The target is Peptidase P60 from Hyphomicrobiales.

Target sequence: MMDRADPARVIAVARSFLATPYRHQASCPGAGADCLGLVRAVWRDIVGPEPEGFRAYARDWAETLGEERLMDLARRHLLPRSGAAEPGDILLLRWRRGLPASHLVILCGPSVIIHAADPVGVVAVPLGPWKKRIAGVFSFPARSVPRHPS

Starting minibinder: MEEYIITDKSFREGLKFFAKAMGSKEFLKLVEKSDNIDKHFDFFMDILDAENFNDENRERVRKKLKEKAKTNLAVRYLLKFFDEQIKYKKKQ

Backbone model:
């Protein structure tokens, strides 16, 4: 039984957001998004209304983040995956050892990620340079039954 | 849409431009020797951490990169790492 969202739909939605400008704390496809903002926008399209934790994190990110707040957010609301990452998955990146994991990307092909990159915006780039920096693998949960008929 | 796609080839060409701008024969040779962009990016980041990358040379290189970034998506994408890595190094 599969509890995760359809990977093909995740990839299609993520690709539809390419060229969205980078904007800190934003989640507005076409107008502006940051890395969490991209994931939030895909969530709203695929899963439904976003959990309050996503909005709360976005409002409060300015506080010192010597902690694994983004990892905790991901573990709370996304589906952790074991094994190799697959297209449609969300990858949480740790840029440097000793720092909190701080960036989210969406795997949109076997070797391609999409993410909101400052200052470029939402862009597709090779996975390769980021493989050694993956700190966690997650997927979007499936939409609830009442939302499927529409 | 295509202008917001960085391929393996364009990523490698962006790093090649960085190698030339930085005057690093070793980095340029590495990028020309293979298509392993994972290794190329790791080496790029190592160069930016090197103690001998002085302030005057850094600003000259940055000017070249900013100009190229106006017309090259991969260079624009990579320039962030150049700026952030130098900022990180200075804080240490």
């Amino acid at each position: 039984m599969m509890d995760r969202a359809d990977p093909a739909r995740v990839i299609a939605v993520a690709r539809s957001f390419l060229a969205t400008p980078y904007r800190h704390q934003a989640s507005c496809p076409g107008a502006g998004a940051d890395c969490l903002g991209l994931v939030r926008a895909v969530w709203r399209d695929i899963v439904g209304p976003e959990p309050e934790g996503f909005r709360a994190y976005a409002r409060d990110w300015a506080e010192t983040l010597g902690e694994e707040r983004l990892m905790d957010l991901a573990r709370r609301h996304l589906l952790p995956r074991s094994g190799a990452a697959e297209p449609g998955d969300i990858l949480l990146l740790r840029w440097r050892r000793g720092l909190p994991a701080s960036h989210l990307v969406i795997l949109c092909g076997p070797s391609v990620i999409i993410h909101a990159a400052d200052p470029v915006g939402v862009v597709a780039v090779p996975l390769g340079p980021w493989k050694k920096r993956i700190a966690g693998v997650f997927s979007f949960p499936a939409r609830s039954v009442p939302r499927h008929p529409s | 849409m295509e202008e917001y796609i960085i391929t393996d080839k364009s990523f490698r060409e962006g790093l090649k431009f960085f190698a030339k701008a930085m005057g690093s024969k070793e980095f340029l040779k590495l990028v020309e020797k293979s298509d392993n962009i994972d290794k190329h990016f790791d080496f790029f980041m190592d160069i930016l951490d090197a103690e001998n990358f002085n302030d005057e040379n850094r600003e000259r290189v940055r000017k070249k990169l900013k100009e190229k970034a106006k017309t090259n998506l991969a260079v624009r994408y990579l320039l962030k790492f150049f700026d952030e890595q130098i900022k990180y190094k200075k804080k240490q």

All structures and binding changes here are computed by a model that evaluates predicted interfaces, and none is measured.

## Candidate 1

Changing the binder by Y4W, F41D, D49V and R76G ranks far lower than the starting design, our baseline. In the binder's third helix, F41 rests against the target's P129 and R133, while D49 forms a salt bridge with target R96. Aspartate at 41 only grazes the surface, and valine cannot pair with a charge. Either loss could matter.

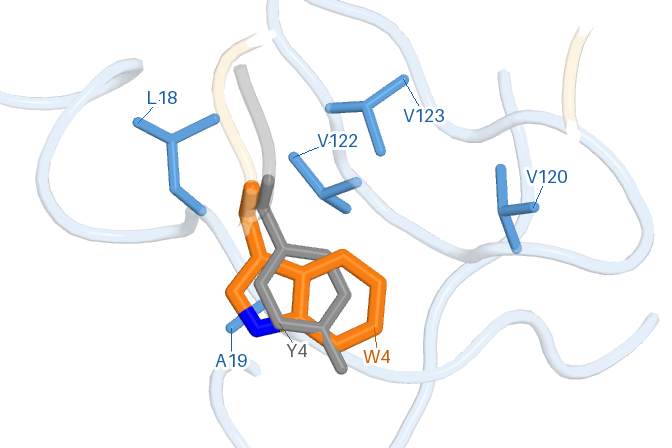
Y4W near target A19, V120 and V123, with the old side chain gray, the new one orange and target residues blue. Only one of the repeated predictions is pictured each time, with dashes for its possible hydrogen bonds; the text goes by what most predictions agree on, which may be fewer bonds.

## Candidate 2

F11Y, I37D, L73V and Y77A together underperform badly in silico. The model finds no reliable binding arrangement. In the baseline, Y77 on the binder's fifth helix hydrogen-bonds to target H115 and nestles among A117, V120, V123, V125 and W130. Alanine can do little of this, making it a plausible culprit.

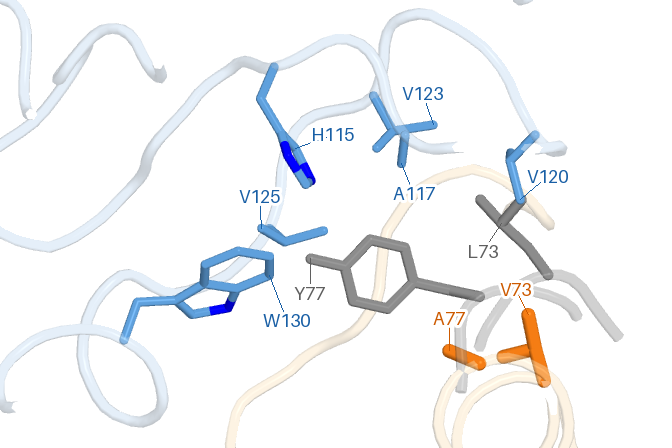
Y77A and L73V beside target H115, V120, V123 and W130.

## Candidate 3

The combination of M1A, Y4M, I6F and Y88D is predicted to be very harmful. I6, in the binder's opening loop, lies along target V123, V125 and P126. Phenylalanine keeps the backbone hydrogen bond to target A124 but otherwise meets only V125. Binder F11 and I37 also lose contacts, suggesting that the ring disturbs its neighbors' fit.

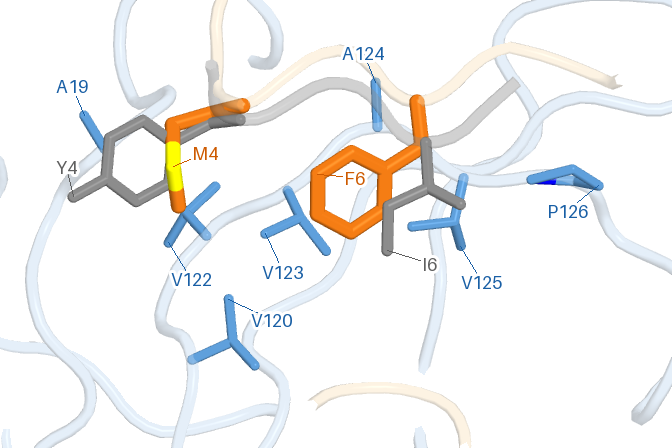
Y4M and I6F along target V122 through P126.

## Candidate 4

With Y4E, D38N, M45Y and F81Y, the design is far inferior by the score. The contacts offer little explanation: binder position 4 trades target V120 for V123, 45 gains R133, and 81 still meets W95 and W130. Placing a charge at 4 or a hydroxyl at 81 beside greasy residues may be costly.

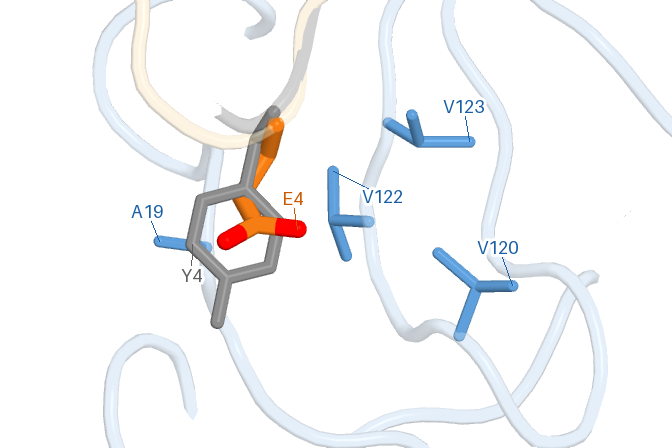
Y4E near target A19, V120 and V123.

## Candidate 5

M1I, Y4I, T7W and F41I rank much lower, and no dependable complex emerges. The binder again gives up the F41 ring that covers target P129, while tryptophan adds bulk where T7 only brushes target P126. The cause remains uncertain.

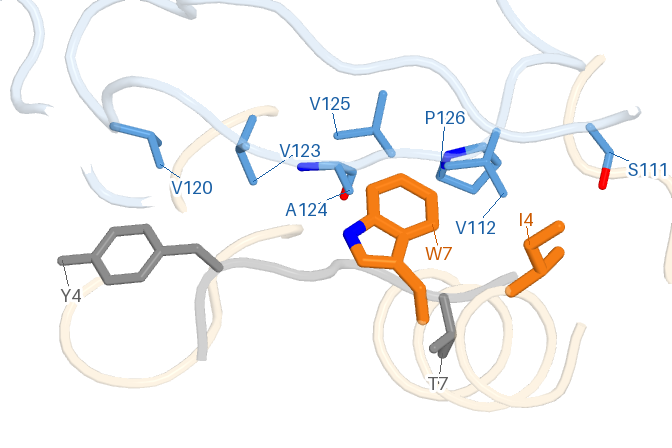
Y4I and T7W laid onto the baseline's pose, near target V120 and V123 through P126.

## Candidate 6

A large predicted loss follows Y4D, D38N, D42N and Y77W. The binder's placement becomes uncertain. Tryptophan is aromatic but lacks tyrosine's shape and hydroxyl, so it may not suit the site at target H115. Asparagine also removes the charge that pairs binder D42 with target K132 and R133.

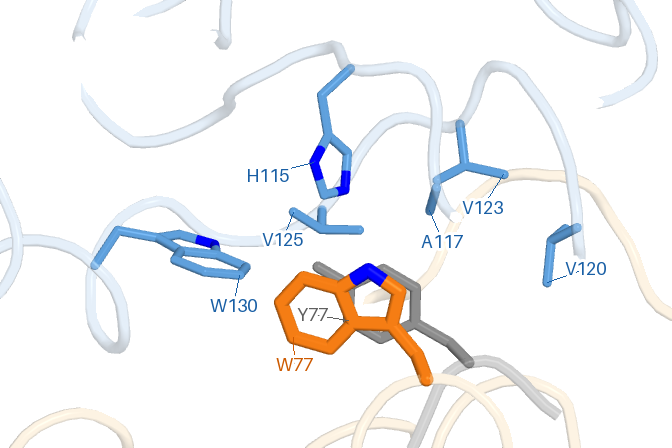
Y77W among target H115, A117, V123 and W130.

## Candidate 7

T7S, D38G, K80Q and Q85E are predicted to be harmless, ranking about level with the baseline. Binder positions 38 and 80 loosen against target G128 and D118, while 85 turns its hydrogen bond with target R96 into a salt bridge. These effects may be minor or may cancel. The baseline stays.

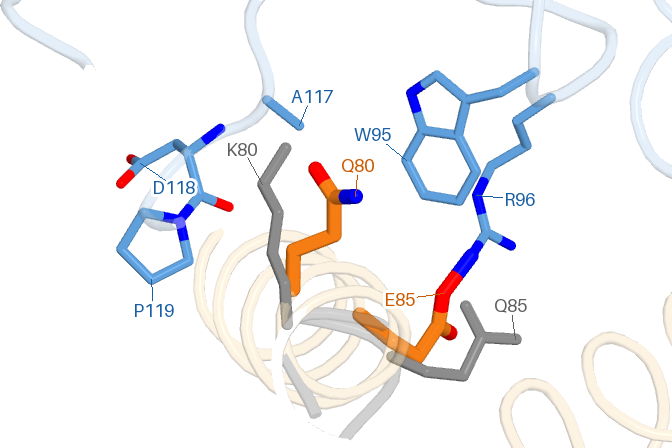
K80Q and Q85E with target R96, A117 and D118.

## Candidate 8

The design carrying D8F, F11M, R76F and F81Y underperforms by a wide margin. F11, in the binder's first helix, spans target P126 and P129, but methionine reaches only P126, and binder I37 leaves both. Aromatic rings sit well against prolines, and new contacts from binder F76 and Y81 apparently cannot compensate.

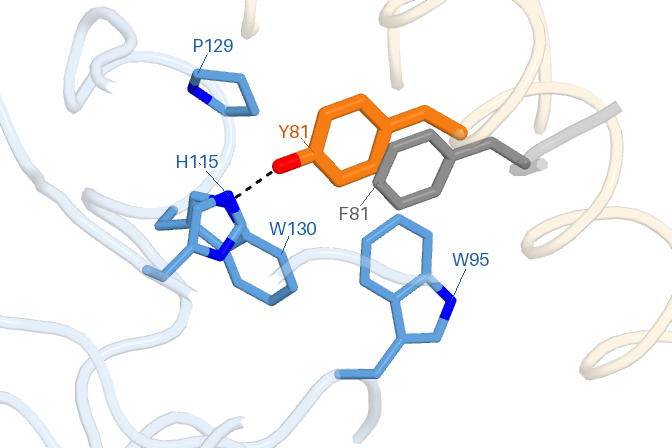
F81Y beside target W95, P129 and W130.

## Candidate 9

I6R, D38Y, D42W and F81Y prove far inferior by the score. No convincing complex is predicted. Arginine brings charge to the target's nonpolar V123, V125 and P126, while large rings replace the acids near its basic K132 and R133. Both look like poor matches.

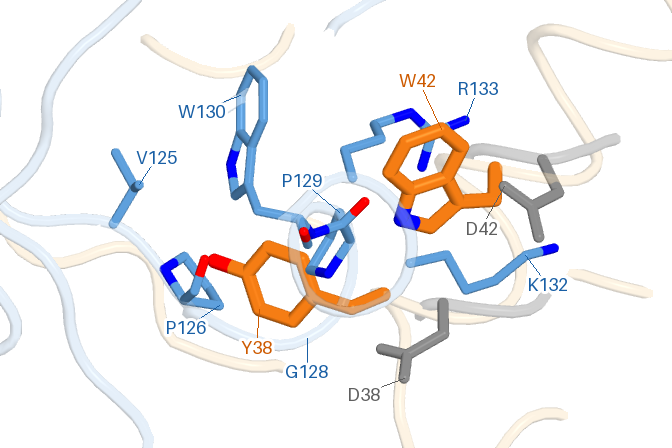
D42W and D38Y laid onto the baseline's pose, near target G128, K132 and R133.

## Candidate 10

The model ranks F11I, D38H, D42Q and D49W far lower. Binder H38 and Q42 hydrogen-bond to the target's G128 backbone and R133, respectively, but the salt bridges from 42 and 49 disappear. Binder Q85 and Y88 also leave target R96, and I11 misses P129. The new bonds seem a poor trade.

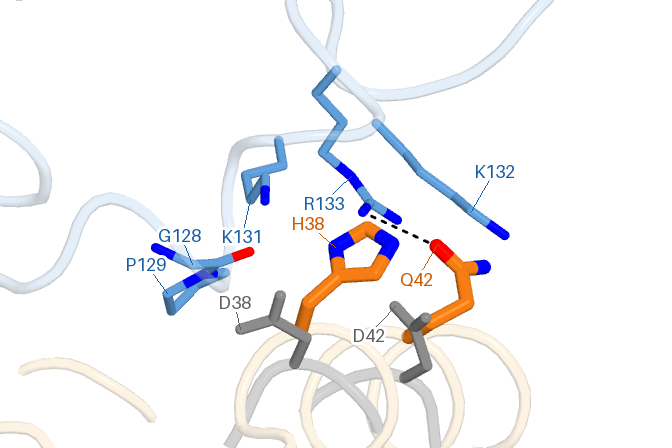
D38H and D42Q facing target G128, K132 and R133.

## Candidate 11

F11L, D42E, L73F and K80Q are predicted to be harmful, though less severely. Like methionine and isoleucine, leucine at binder position 11 falls short of target P129. Binder E42 pairs with target R133 but not K132, and F73's added contact with target V123 seems insufficient to offset these losses.

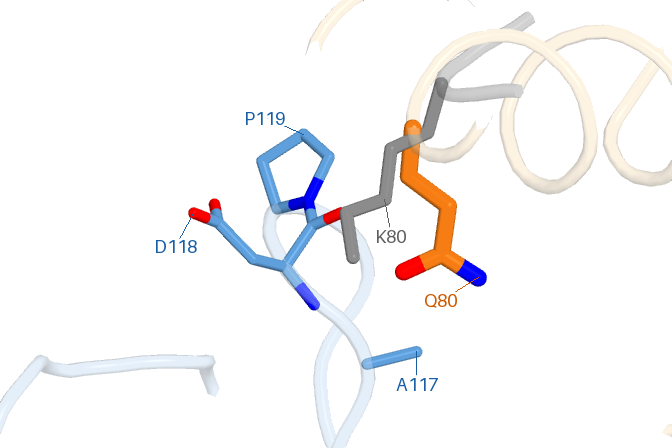
K80Q near target A117, D118 and P119.

## Candidate 12

Together, I6V, D38E, F44L and K80A outperform the baseline in silico. Binder V6 retains the backbone bond to target A124 and contact with V125 and P126. The longer E38 reaches target K132, A80 only skims D118, and L44 has no lasting target contact. Some contacts vanish, including binder D42's salt bridge to target R133, so the gain has no obvious source. All four changes enter the baseline.

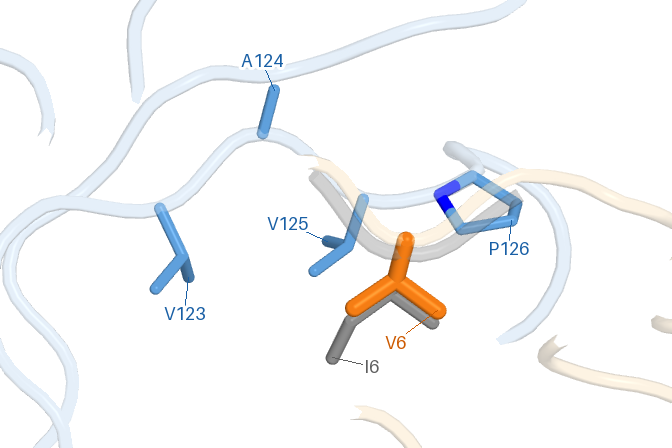
I6V against target V123 through P126.

## Candidate 13

V6M, D42W, L73W and Y77V rank far below the new baseline. The model cannot settle on a complex. Valine cannot reproduce binder Y77's hydrogen bonds, now made to both target H115 and W130, although the other, bulkier replacements could also contribute.

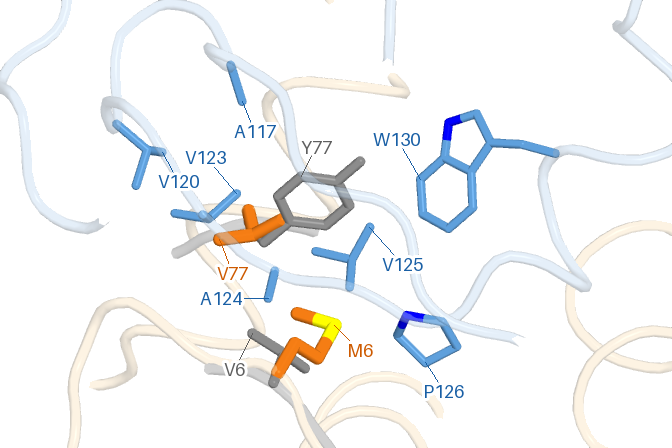
Y77V and V6M near target V123, V125 and W130.

## Candidate 14

Y4G, I5V, M45I and R76K leave the ranking essentially unchanged, and the baseline stays. Glycine gives up binder Y4's contacts with target A19, V120 and V123 but keeps the backbone bond to A124. This suggests that position 4 needs its backbone more than its ring.

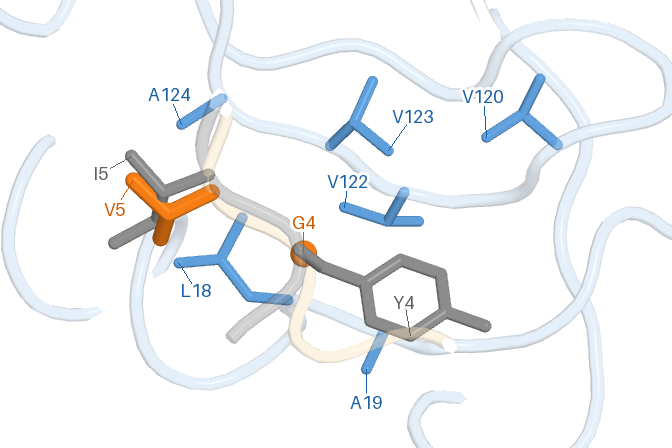
Y4G and I5V near target L18, A19 and A124.

## Candidate 15

Y4G, D42N, F81L and Y88Q are superior by the score. Binder L81 keeps phenylalanine's contacts with target W95 and W130. Q88 loses a hydrogen bond to W95 but lies across target W95, R96 and L99, while binder Q85 now bonds to W95 and K91 reaches L99. This broader coverage may outweigh losing the salt bridge from binder 42 to target K132. All four changes carry forward.

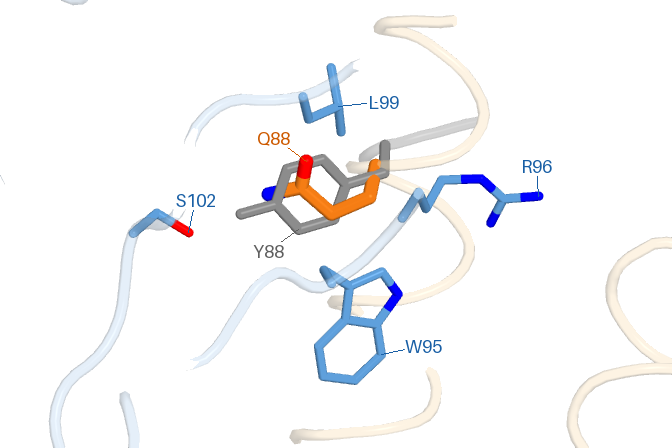
Y88Q beside target W95, R96 and L99.

## Candidate 16

F41I, Y77H, A80K and Q88W are predicted to be highly damaging, leaving no trustworthy arrangement. Histidine is shorter and more polar than binder Y77, so it may fail both to reach target H115 and to cover the nearby valines. The binder also loses its ring over target P129.

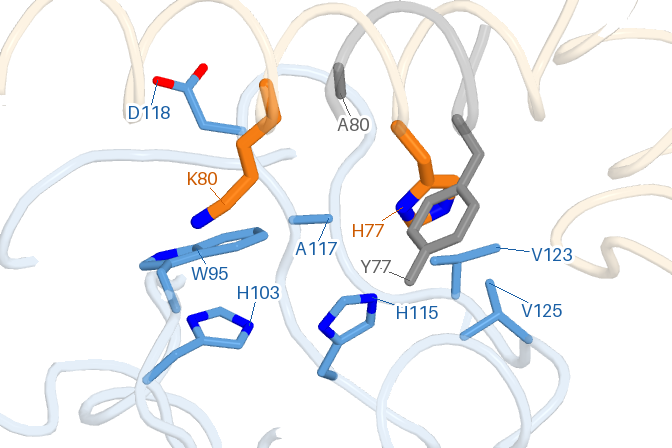
Y77H and A80K near target H115, D118 and V123.

## Candidate 17

The ranking holds about steady with D8N, F11Y, I37Q and D49E. Binder Y11 spans both target prolines as phenylalanine does, and E49 preserves the salt bridge to target R96. Binder Q37 keeps target P126 but trades P129 for G128. Retaining the ring and the acid may explain the tolerance. The baseline stays.

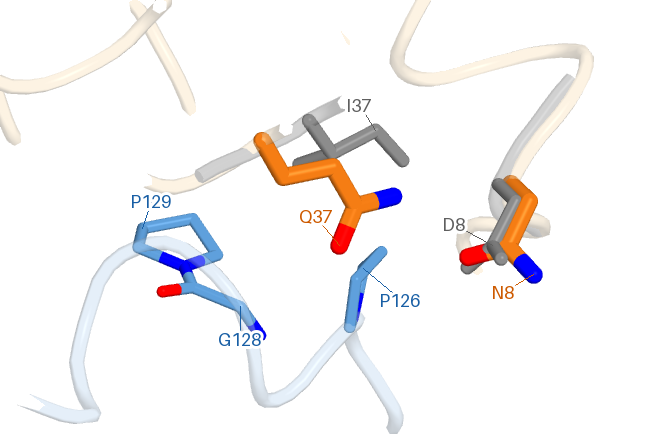
I37Q and D8N near target P126, G128 and P129.

## What this target wants

The best design is candidate 15, which ranks higher than the start and has a confidently predicted interface. It carries Y4G, I6V, D38E, D42N, F44L, K80A, F81L and Y88Q.

Final sequence: MEEGIVTDKSFREGLKFFAKAMGSKEFLKLVEKSDNIEKHFNFLMDILDAENFNDENRERVRKKLKEKAKTNLAVRYLLALFDEQIKQKKKQ

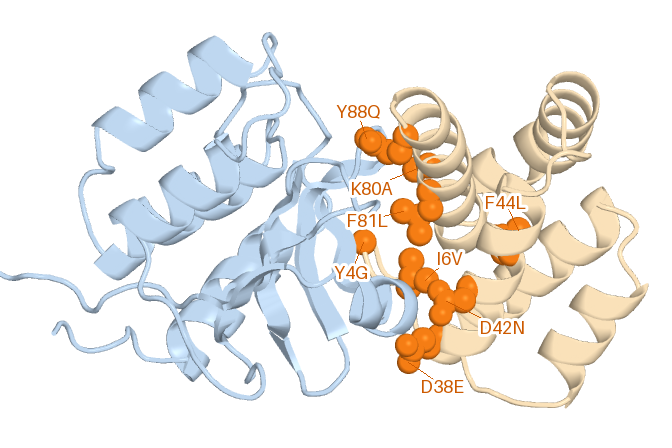
The final complex, with the target pale blue, the binder pale orange and side chains that differ from the start as orange spheres.

Changes always come in groups, so preferences at single positions are inferences. The predictions favor tyrosine at binder position 77, hydrogen-bonded to target H115 and W130 beside V123 and V125. Every candidate replacing it loses a reliable complex. They also favor aromatic rings at binder 11 and 41 over the target's P126 and P129 patch.

Along the target strand, binder positions 4 and 6 supply backbone bonds to A124. Glycine suffices at 4, while compact, branched valine or isoleucine suits 6.

Around the target's W95, the predictions favor leucine or phenylalanine at binder 81, glutamine at 88, and an acid at 49 to pair with target R96. Binder E38 pairs with target K131 in the final design, whereas the acid at 42 and lysine at 80 appear dispensable.

The predictions argue against tyrosine at 81, tryptophan at 42, large or charged side chains at 6, and nonpolar ones at 49, all of which appear only in candidates that rank far lower.